# Fitting an antibody to a thioesterase, side chain by side chain

The surface this antibody covered on a thioesterase from Pseudomonadota was mostly a stretch of β-strands, crowded with arginines and glutamates and bordered by loops. The starting Fv laid its light chain (LC) across the strands, while its heavy chain (HC) reached toward an acidic loop.

Target sequence: MNDTLTYRGAVYPWHCDHMGHMNVMWYVGKFDEATWQLFSLLGLAPSRLRAEGAGMAAVEQRIEYRRELHAGDVLSIHSRVLELKDKSIEFRHEMRNDETGEIAAVTTLVGVHLDTLARRARAFPADIRERIDAWRAAEARE

Starting Fv: VH: EVQLVESGGGLIQPGGSLRLSCVVSGFTVSKNAMSWIRQAPGKGLEWVSVIYVRDITHYADSVKGRFTISRDSSQNTLYLQMNSLRAEDTAVYYCARTNPGFPAWGQGTLVTVSS VL: DIQMTQSPSPLSASVGDRVTITCQASQDIFSDLNWYQQKPGKAPKLLIHDYKYRNAGVPSRFSGSGSGTDFTFTISSLQPEDIATYYCQQRFHHPYTFGGGTKVEIK

Folding the sequences together gives this model.
């Protein structure tokens, strides 16, 4: 599915700066929560990673702050996989204001599958690759 | 297999009403953002309306107040109610799954508004 | 509303040529730009989403680039089956809007 829900929440006053706008740290925090929800859906749950001596590390993140969010706004994050490589995955989160329907922020991340003991990149397991590839192939029309 | 099949088009006089249907298989209408896009004969594409999973809707200015997008989860069907039709509404109407753009389209249904 | 201006329109090229189509938004749309191919009598087909990412099954000769207000769609080596009309579309803000289209022909 192209439009996978990975977070739903609201903006609270303590998320906001003195101008009444949600602070950038809370954009990043909510995106991080969405990342772990996405990984669980892809079969990269924390318990599996620990059992395999593996981890996931963000090596690149680009965030676009497009519209301000204020206390009382409700939002959702929807996520998709952009590209899958042998040892890394590129994915996108879209944070939408659920009252206006407009995108408030977008992030694109590159995550690396790691061997936690060796502290270096490790290939994704075949079943995980097949699961992600099937998800991406389902986007094709024709 | 993903399929979207539009129906309900036809010839109608100005001021009339039509209801378009889009029957979907291969994905769940209620779990996806859905849009209508139209194309007048020999012309370009014009986005008409979208409905999001939480039932938030948007409309092009040219149809706002006259057209209503809706859906029926039990029939996996998207609708477009078109009222107060005008000659400039003459077009092929496509339904489409929305995000990351319009990755899946129906084949369209023709609406002709003529006196 | 965000206006999308495509150029050229139309475009004639020879098989094997590099074809470039540009799309300019009336305001900053960040990366929220898609490209579609439409052949006569057919529904449009999504080629490029989010300015540069090819949709599944799209040949590598198709590519997209740009950001902000200026976007480019490229066919690296035009093939006979690429004769079609190409549209850009922004999804940054409602109402979503398409460019006017670029009809690509073989000369």
């Amino acid at each position: 599915m192209n439009d996978t829900l990975t977070y739903r929440g609201a903006v609270y006053p303590w998320h906001c700066d003195h101008m009444g706008h949600m602070n950038v740290m809370w954009y990043v925090g909510k995106f991080d929560e969405a990342t772990w929800q996405l990984f669980s859906l892809l079969g990269l749950a924390p318990s599996r990673l620990r059992a395999e001596g593996a981890g996931m590390a963000a090596v690149e993140q680009r965030i676009e702050y497009r519209r301000e969010l204020h206390a009382g706004d409700v939002l959702s994050i929807h996520s998709r996989v952009l590209e899958l490589k042998d040892k890394s995955i590129e994915f996108r989160h879209e944070m939408r204001n659920d009252e206006t329907g407009e995108i408030a922020a977008v992030t694109t991340l590159v995550g690396v599958h790691l061997d936690t003991l060796a502290r270096r990149a490790r290939a994704f397991p075949a079943d995980i690759r097949e699961r992600i590839d099937a998800w991406r192939a389902a986007e094709a029309r024709e | 297999e993903v399929q979207l099949v539009e129906s309900g088009g036809g010839l109608i006089q100005p001021g009339g009403s039509l209801r378009l249907s889009c029957v979907v298989s291969g994905f769940t209408v209620s779990k996806n953002a859905m849009s209508w896009i139209r194309q007048a004969p020999g012309k370009g594409l014009e986005w008409v309306s979208v409905i999001y999973v939480r039932d938030i809707t948007h409309y092009a200015d040219s149809v706002k107040g006259r057209f209503t997008i809706s859906r029926d989860s039990s029939q996996n069907t998207l609708y477009l109610q078109m009222n107060s039709l005008r000659a400039e509404d003459t077009a092929v109407y496509y339904c489409a799954r929305t995000n990351p753009g319009f990755p899946a389209w129906g084949q369209g249904t023709l609406v002709t508004v003529s006196s | 509303d965000i206006q999308m201006t495509q150029s050229p329109s139309p475009l004639s090229a020879s098989v094997g040529d590099r074809v470039t189509i540009t799309c300019q938004a009336s305001q900053d749309i960040f990366s929220d730009l898609n490209w579609y191919q439409q052949k006569p009598g057919k529904a449009p087909k999504l080629l490029i989403h989010d300015y540069k990412y090819r949709n599944a099954g799209v040949p590598s000769r198709f590519s997209g680039s740009g950001s902000g207000t200026d976007f480019t769609f490229t066919i690296s080596s035009l093939q006979p089956e690429d004769i079609a009309t190409y549209y850009c579309q922004q999804r940054f803000h409602h109402p979503y809007t398409f460019g006017g289209g670029t009809k690509v022909e073989i000369k």

Numbering runs sequentially along each chain, not by an antibody convention. Every structure and outcome here came from computer prediction, and none from an assay. Each round was built on the best design so far, the current lead, and compared with it.

## Round 1: Across the light-chain loops

Consider LC F30→L/A56→Q/F92→W. Relative to the starting design, predicted affinity fell sharply. LC L30 still touched target E64 but lost the phenylalanine's contact with R66. LC W92 kept its backbone hydrogen bond to target R67 but stopped packing against it, while LC Q56 met target A140 as alanine had. LC D32 also lost its salt bridge to target R92. The fit around these arginines seemed to suffer, though no single change could be blamed.

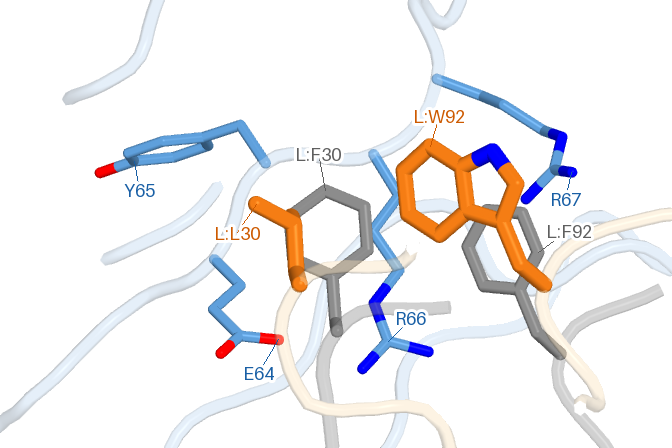
LC F30→L/F92→W near target E64, R66 and R67, with old side chains in gray, new ones in orange and target residues in blue. Throughout, dashed lines are the polar contacts of just the one model drawn; the text follows the consensus of the predictions, so the two can differ.

## Round 2: Inside CDR-L3

With LC R91→Y, the model moved binding upward. The arginine had formed a salt bridge with target E94, but it sat close to the like charges of target R80, R92 and R96. Tyrosine gave up the bridge and hydrogen-bonded to target R80 and R92. Trading repulsion for a neutral, polar partner probably explained the gain, and this design became the current lead.

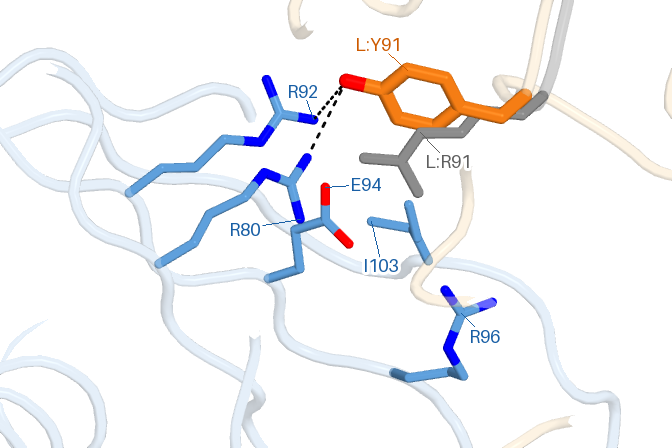
LC R91→Y among target R80, R92, E94 and R96.

## Round 3: Loops from both chains

The complex bearing HC R54→Y/P100→R and LC Y96→V was predicted to be far looser, and the model could not place the antibody with confidence. HC R54 had formed a salt bridge with target D98, while HC P100 and LC Y96 had only grazed the target around R96. A new arginine near target R80 and R96 may have brought repulsion back, but without a reliable structure that remained a guess.

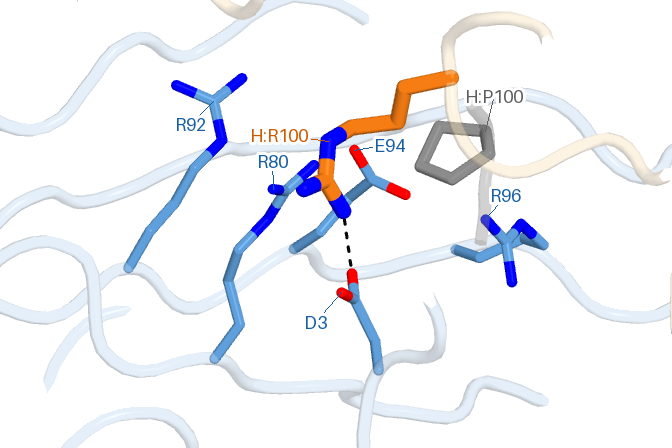
HC P100→R with target R80, R92, E94 and R96.

## Round 4: The end of CDR-H2

Basically, HC H58→N pushed predicted binding far downward. The histidine had hydrogen-bonded to the backbone of target T100 in the acidic loop. Asparagine can also donate hydrogen bonds, but it is shorter and made no lasting contact. This lead apparently depended on the histidine's reach.

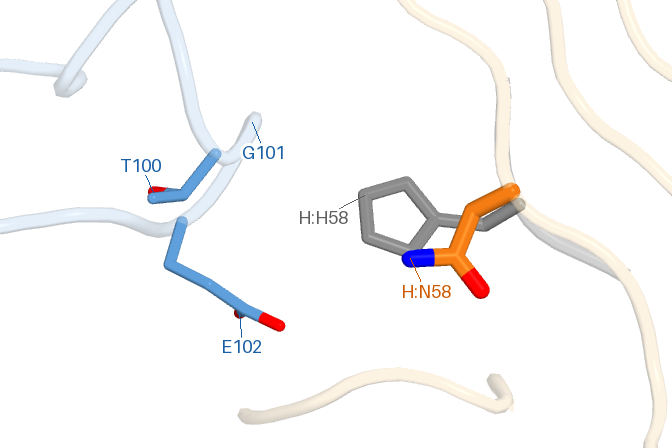
HC H58→N beside target T100, G101 and E102.

## Round 5: Light-chain charges

The model suggested that LC D32→S/Y53→R/Y91→E left affinity much lower than before, with no dependable binding position. The changes removed LC D32's salt bridges to target R66 and R92, LC Y53's contacts with target L82 and E90, and LC Y91's hydrogen bonds to target R80 and R92. The new charges looked complementary on paper, but too much changed at once to judge any one of them.

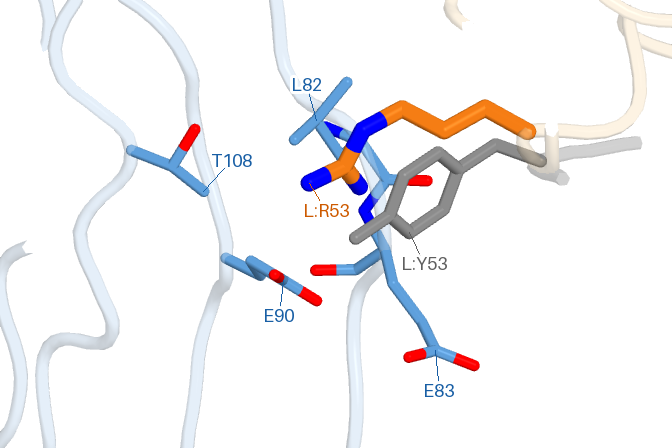
LC Y53→R, laid onto the earlier design's pose, near target L82, E83 and E90.

## Round 6: Neighbouring histidines

After LC H93→Y/H94→N, computed affinity was much lower. Both histidines had hydrogen-bonded to target E102, and LC H93 also to target R67. LC Y93 merely rested against that arginine, and LC N94 had no stable partner. Losing the hold on target E102 was a plausible cause.

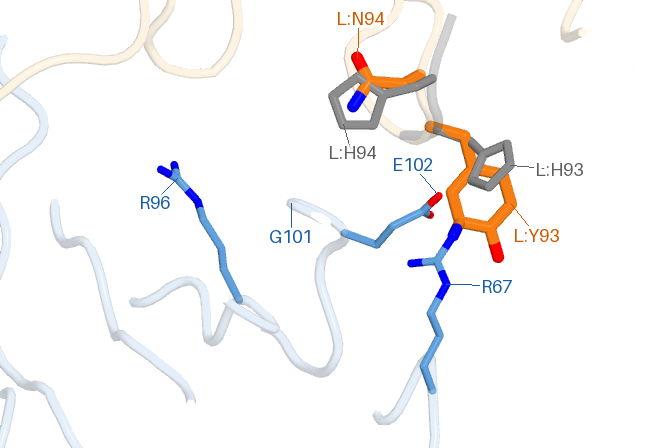
LC H93→Y/H94→N near target R67, G101 and E102.

## Round 7: The light-chain phenylalanines

Next came LC F30→S/F92→Y, which raised predicted affinity. LC F30 had pressed a nonpolar ring against target E64, whereas serine offered that carboxylate a hydrogen bond. LC Y92 preserved the ring packing on target R66. Unlike the leucine and tryptophan of round 1, this pair supplied hydroxyls to a charged surface, which may have suited it better. Both changes entered the current lead, their separate contributions unknown.

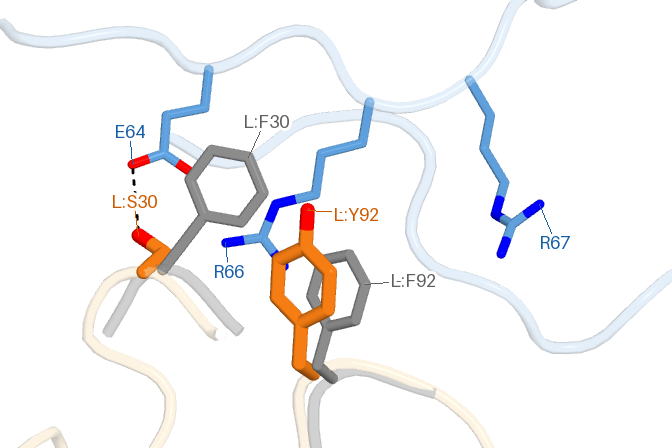
LC F30→S/F92→Y beside target E64, R66 and R67.

## Round 8: The start of CDR-H1

Per the model, HC G26→F moved binding neither up nor down. Glycine had only brushed target A140, and the ring found nothing to settle against. Neighbouring HC F27 and T28 lost contacts with target A140 and E142 at no apparent cost. The lead stayed unchanged.

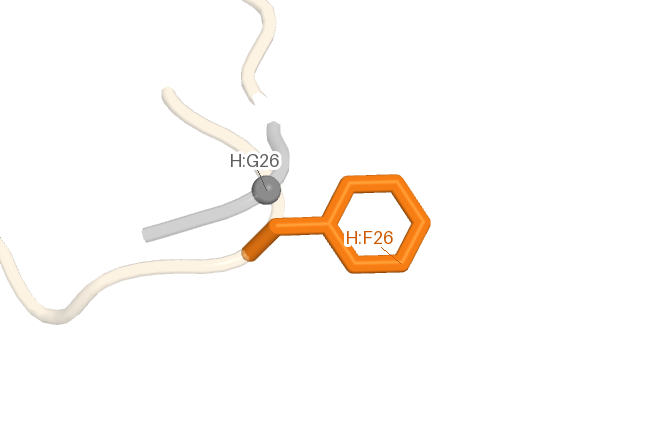
HC G26→F, with no target residue near enough to draw.

## Round 9: The base of CDR-H3

The complex with HC R97→Q was likely no different in strength from the current lead. Arginine had hydrogen-bonded to the backbone of target D3 and leaned on target A140, while glutamine barely reached the latter. These contacts with the target's chain ends seemed dispensable, but the change brought no gain and was dropped.

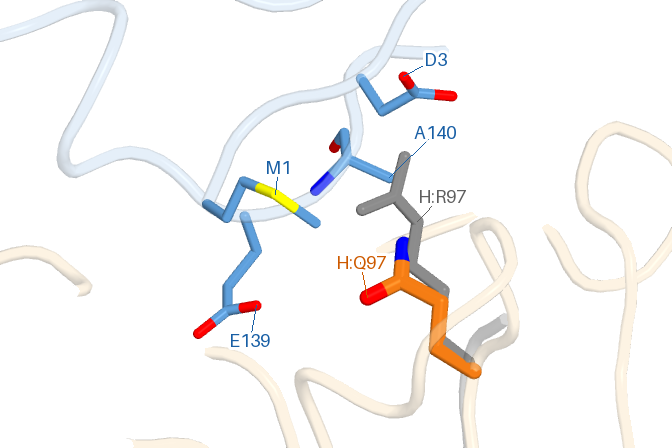
HC R97→Q near target M1, D3, E139 and A140.

## Round 10: The start of CDR-L2

LC D50→N pushed modelled binding downward. Aspartate had formed salt bridges with target R80 and R92, despite lying near target E94. Asparagine, similar in size but neutral, only packed against target R92. This near-match in shape suggested that the negative charge itself mattered.

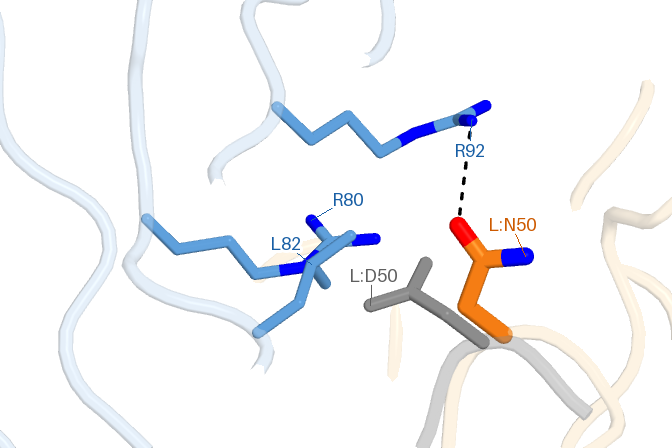
LC D50→N beside target R80, L82 and R92.

## Round 11: The middle of CDR-H2

The model suggested that HC I56→A left affinity higher than before. Isoleucine had packed against target E99 and T100, and alanine kept only the threonine contact. Elsewhere, HC R97 gained a salt bridge to target E139, while HC T28 let go of target E142. Less hydrophobic bulk may have suited the acidic loop, though the contacts gave no clear explanation. The alanine joined the current lead.

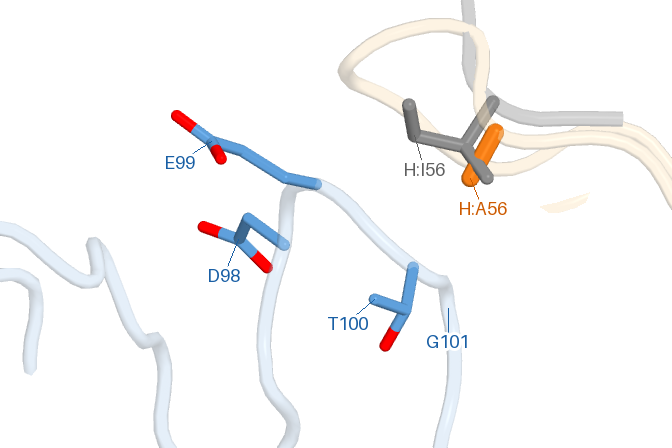
HC I56→A against target D98, E99, T100 and G101.

## Round 12: Edges of the interface

After HC P103→T and LC S31→F, predicted affinity was about the same. HC T103 skimmed target M1, much as proline had. LC F31 packed against target R62, where serine had only grazed target R92. The added contact brought no net benefit, and neither change was kept.

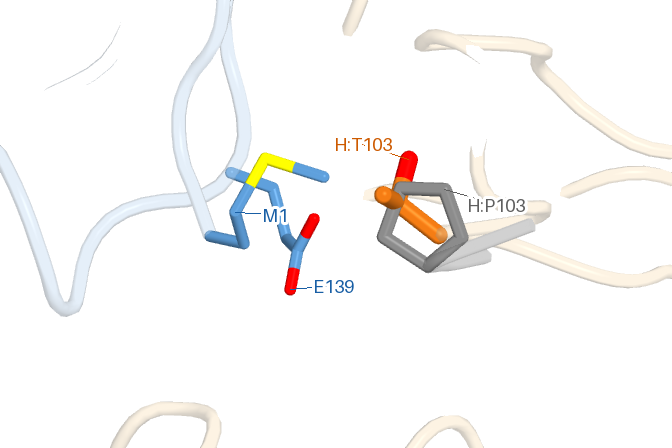
HC P103→T near target M1 and E139.

## Round 13: CDR-H2 with CDR-L1

Consider HC H58→N with LC S31→F. Predicted affinity dropped below the current lead's. LC F31 again met target R62, and HC N58 again lost the backbone bond to target T100. LC H94's hydrogen bond to target E102 also disappeared. Rounds 4 and 12 made the asparagine the likelier cause, without proving it.

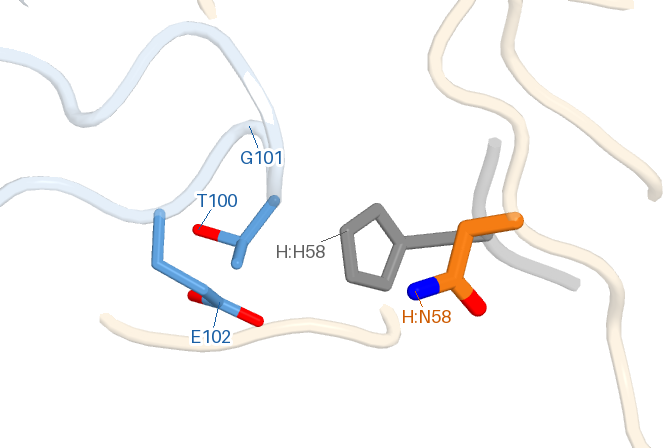
HC H58→N near target T100, G101 and E102.

## Round 14: Around the CDR3 loops

With HC R97→Y/A104→N and LC Y96→F, modelled binding held roughly level. HC Y97 kept the packing on target A140 but gave up the salt bridge to target E139, which HC N104 now touched. LC F96 lost a faint contact with target R96. As in round 9, the heavy-chain arginine proved replaceable in the model. The lead was unchanged.

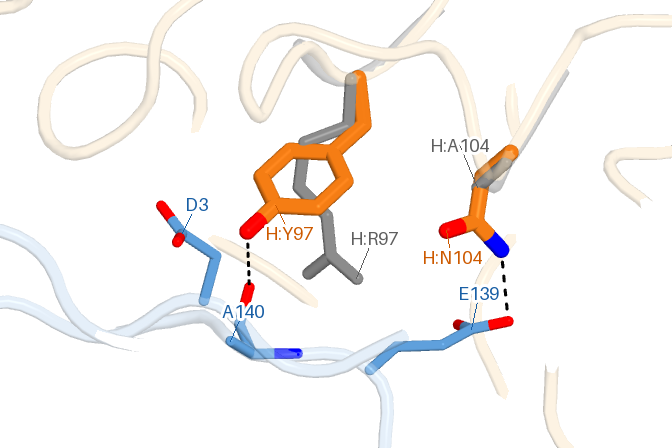
HC R97→Y/A104→N near target D3, E139 and A140.

## Round 15: CDR-H1 and the tip of CDR-H2

The complex bearing HC N32→H/V53→D/R54→A was likely tighter than the current lead's. HC V53 had lacked a steady partner, but aspartate formed a salt bridge with target R8 and a hydrogen bond with target H78. HC A54 still packed on target D98, without holding a positive charge near target R8. HC H32 only brushed target D3 and E142. Better charge matching was the natural reading, though the changes were not separated. All three were carried forward.

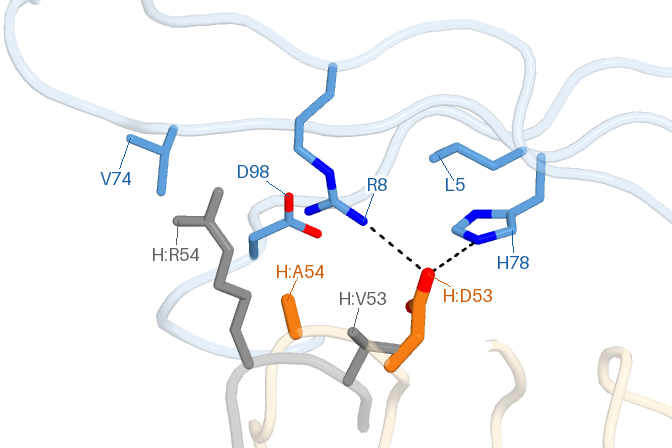
HC V53→D/R54→A near target R8, H78 and D98.

## Round 16: The CDR-H2 tyrosine

Basically, HC Y52→I pushed predicted binding downward. Tyrosine had hydrogen-bonded to target R96 and packed against it and G101. Isoleucine, with neither ring nor hydroxyl, only skimmed the acidic loop. HC D53 also lost its bond to target H78 and ended up near the like charge of target D98, hinting that the tyrosine helped position its neighbours.

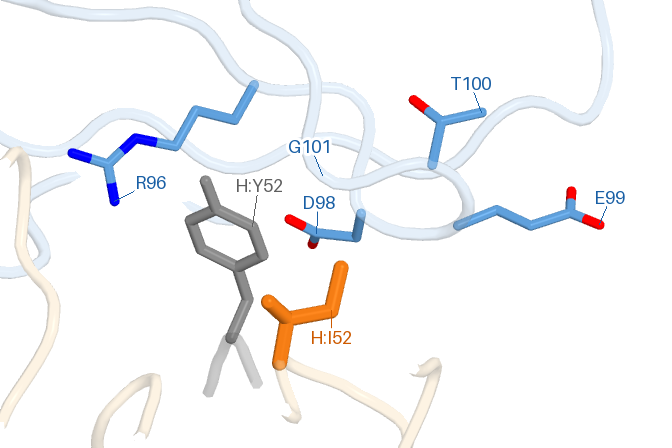
HC Y52→I beside target R96 and the loop from D98 to G101.

## Round 17: Back to the end of CDR-H2

The model suggested that HC H58→N left affinity about where it was. The backbone bond to target T100 vanished again, and packing on target E102 faded to a light touch. The same change had been very costly in round 4. Perhaps the grip on target R8 now compensated, but the local contacts did not explain the difference. The histidine stayed.

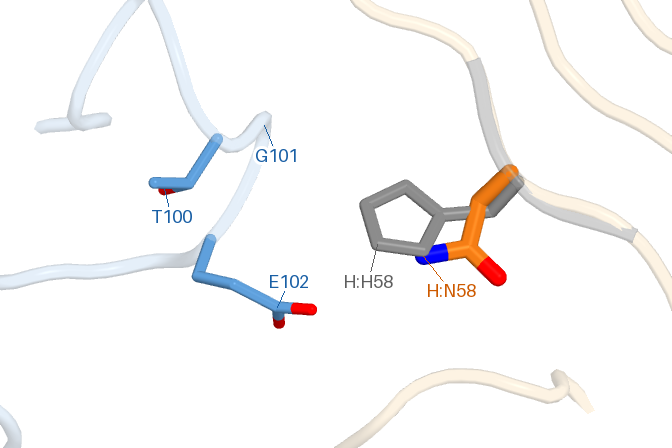
HC H58→N alongside target T100, G101 and E102.

## The design that came out on top

The round 15 design was the overall best, with a confidently modelled interface and predicted binding far above the start. It carried HC N32→H/V53→D/R54→A/I56→A and LC F30→S/R91→Y/F92→Y.

Final Fv: VH: EVQLVESGGGLIQPGGSLRLSCVVSGFTVSKHAMSWIRQAPGKGLEWVSVIYDADATHYADSVKGRFTISRDSSQNTLYLQMNSLRAEDTAVYYCARTNPGFPAWGQGTLVTVSS VL: DIQMTQSPSPLSASVGDRVTITCQASQDISSDLNWYQQKPGKAPKLLIHDYKYRNAGVPSRFSGSGSGTDFTFTISSLQPEDIATYYCQQYYHHPYTFGGGTKVEIK

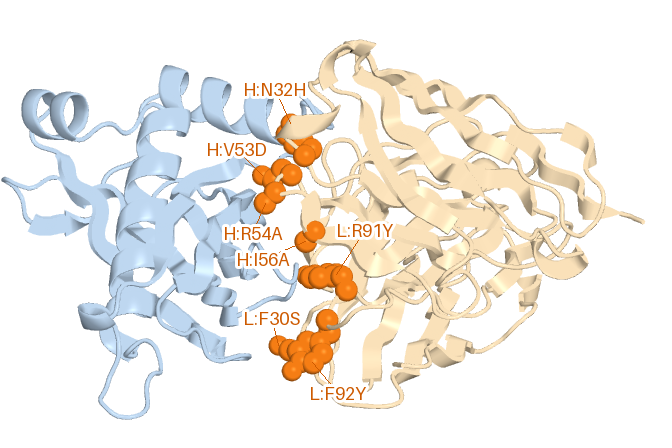
The final complex, with the target in pale blue, the binder in pale orange and side chains that differ from the start as orange spheres.

## What this target wanted

The predictions favored acidic or neutral polar partners for the target's arginines. The clearest single-change evidence was for aspartate at LC 50 and tyrosine at LC 91, both facing target R80, and for tyrosine at HC 52 against target R96. LC D32 bridging target R66 and R92, and LC Y53 covering target L82 and E90, completed that face, although they were only tested in combination.

Around this core, the model preferred a small side chain at HC 56. Grouped changes also supported serine at LC 30 for target E64, tyrosine at LC 92 for target R66, and aspartate at HC 53, next to alanine at HC 54, for target R8. The histidines at LC 93 and 94, near target E102, were worth keeping, as was HC H58, whose importance depended on the surrounding design.

The predictions argued against placing positive charge beside the target's arginine cluster, neutralizing LC D50 or stripping hydrogen-bonding groups from the core. Changes facing the target's chain ends, at HC 26, 97, 103 and 104, offered little in either direction.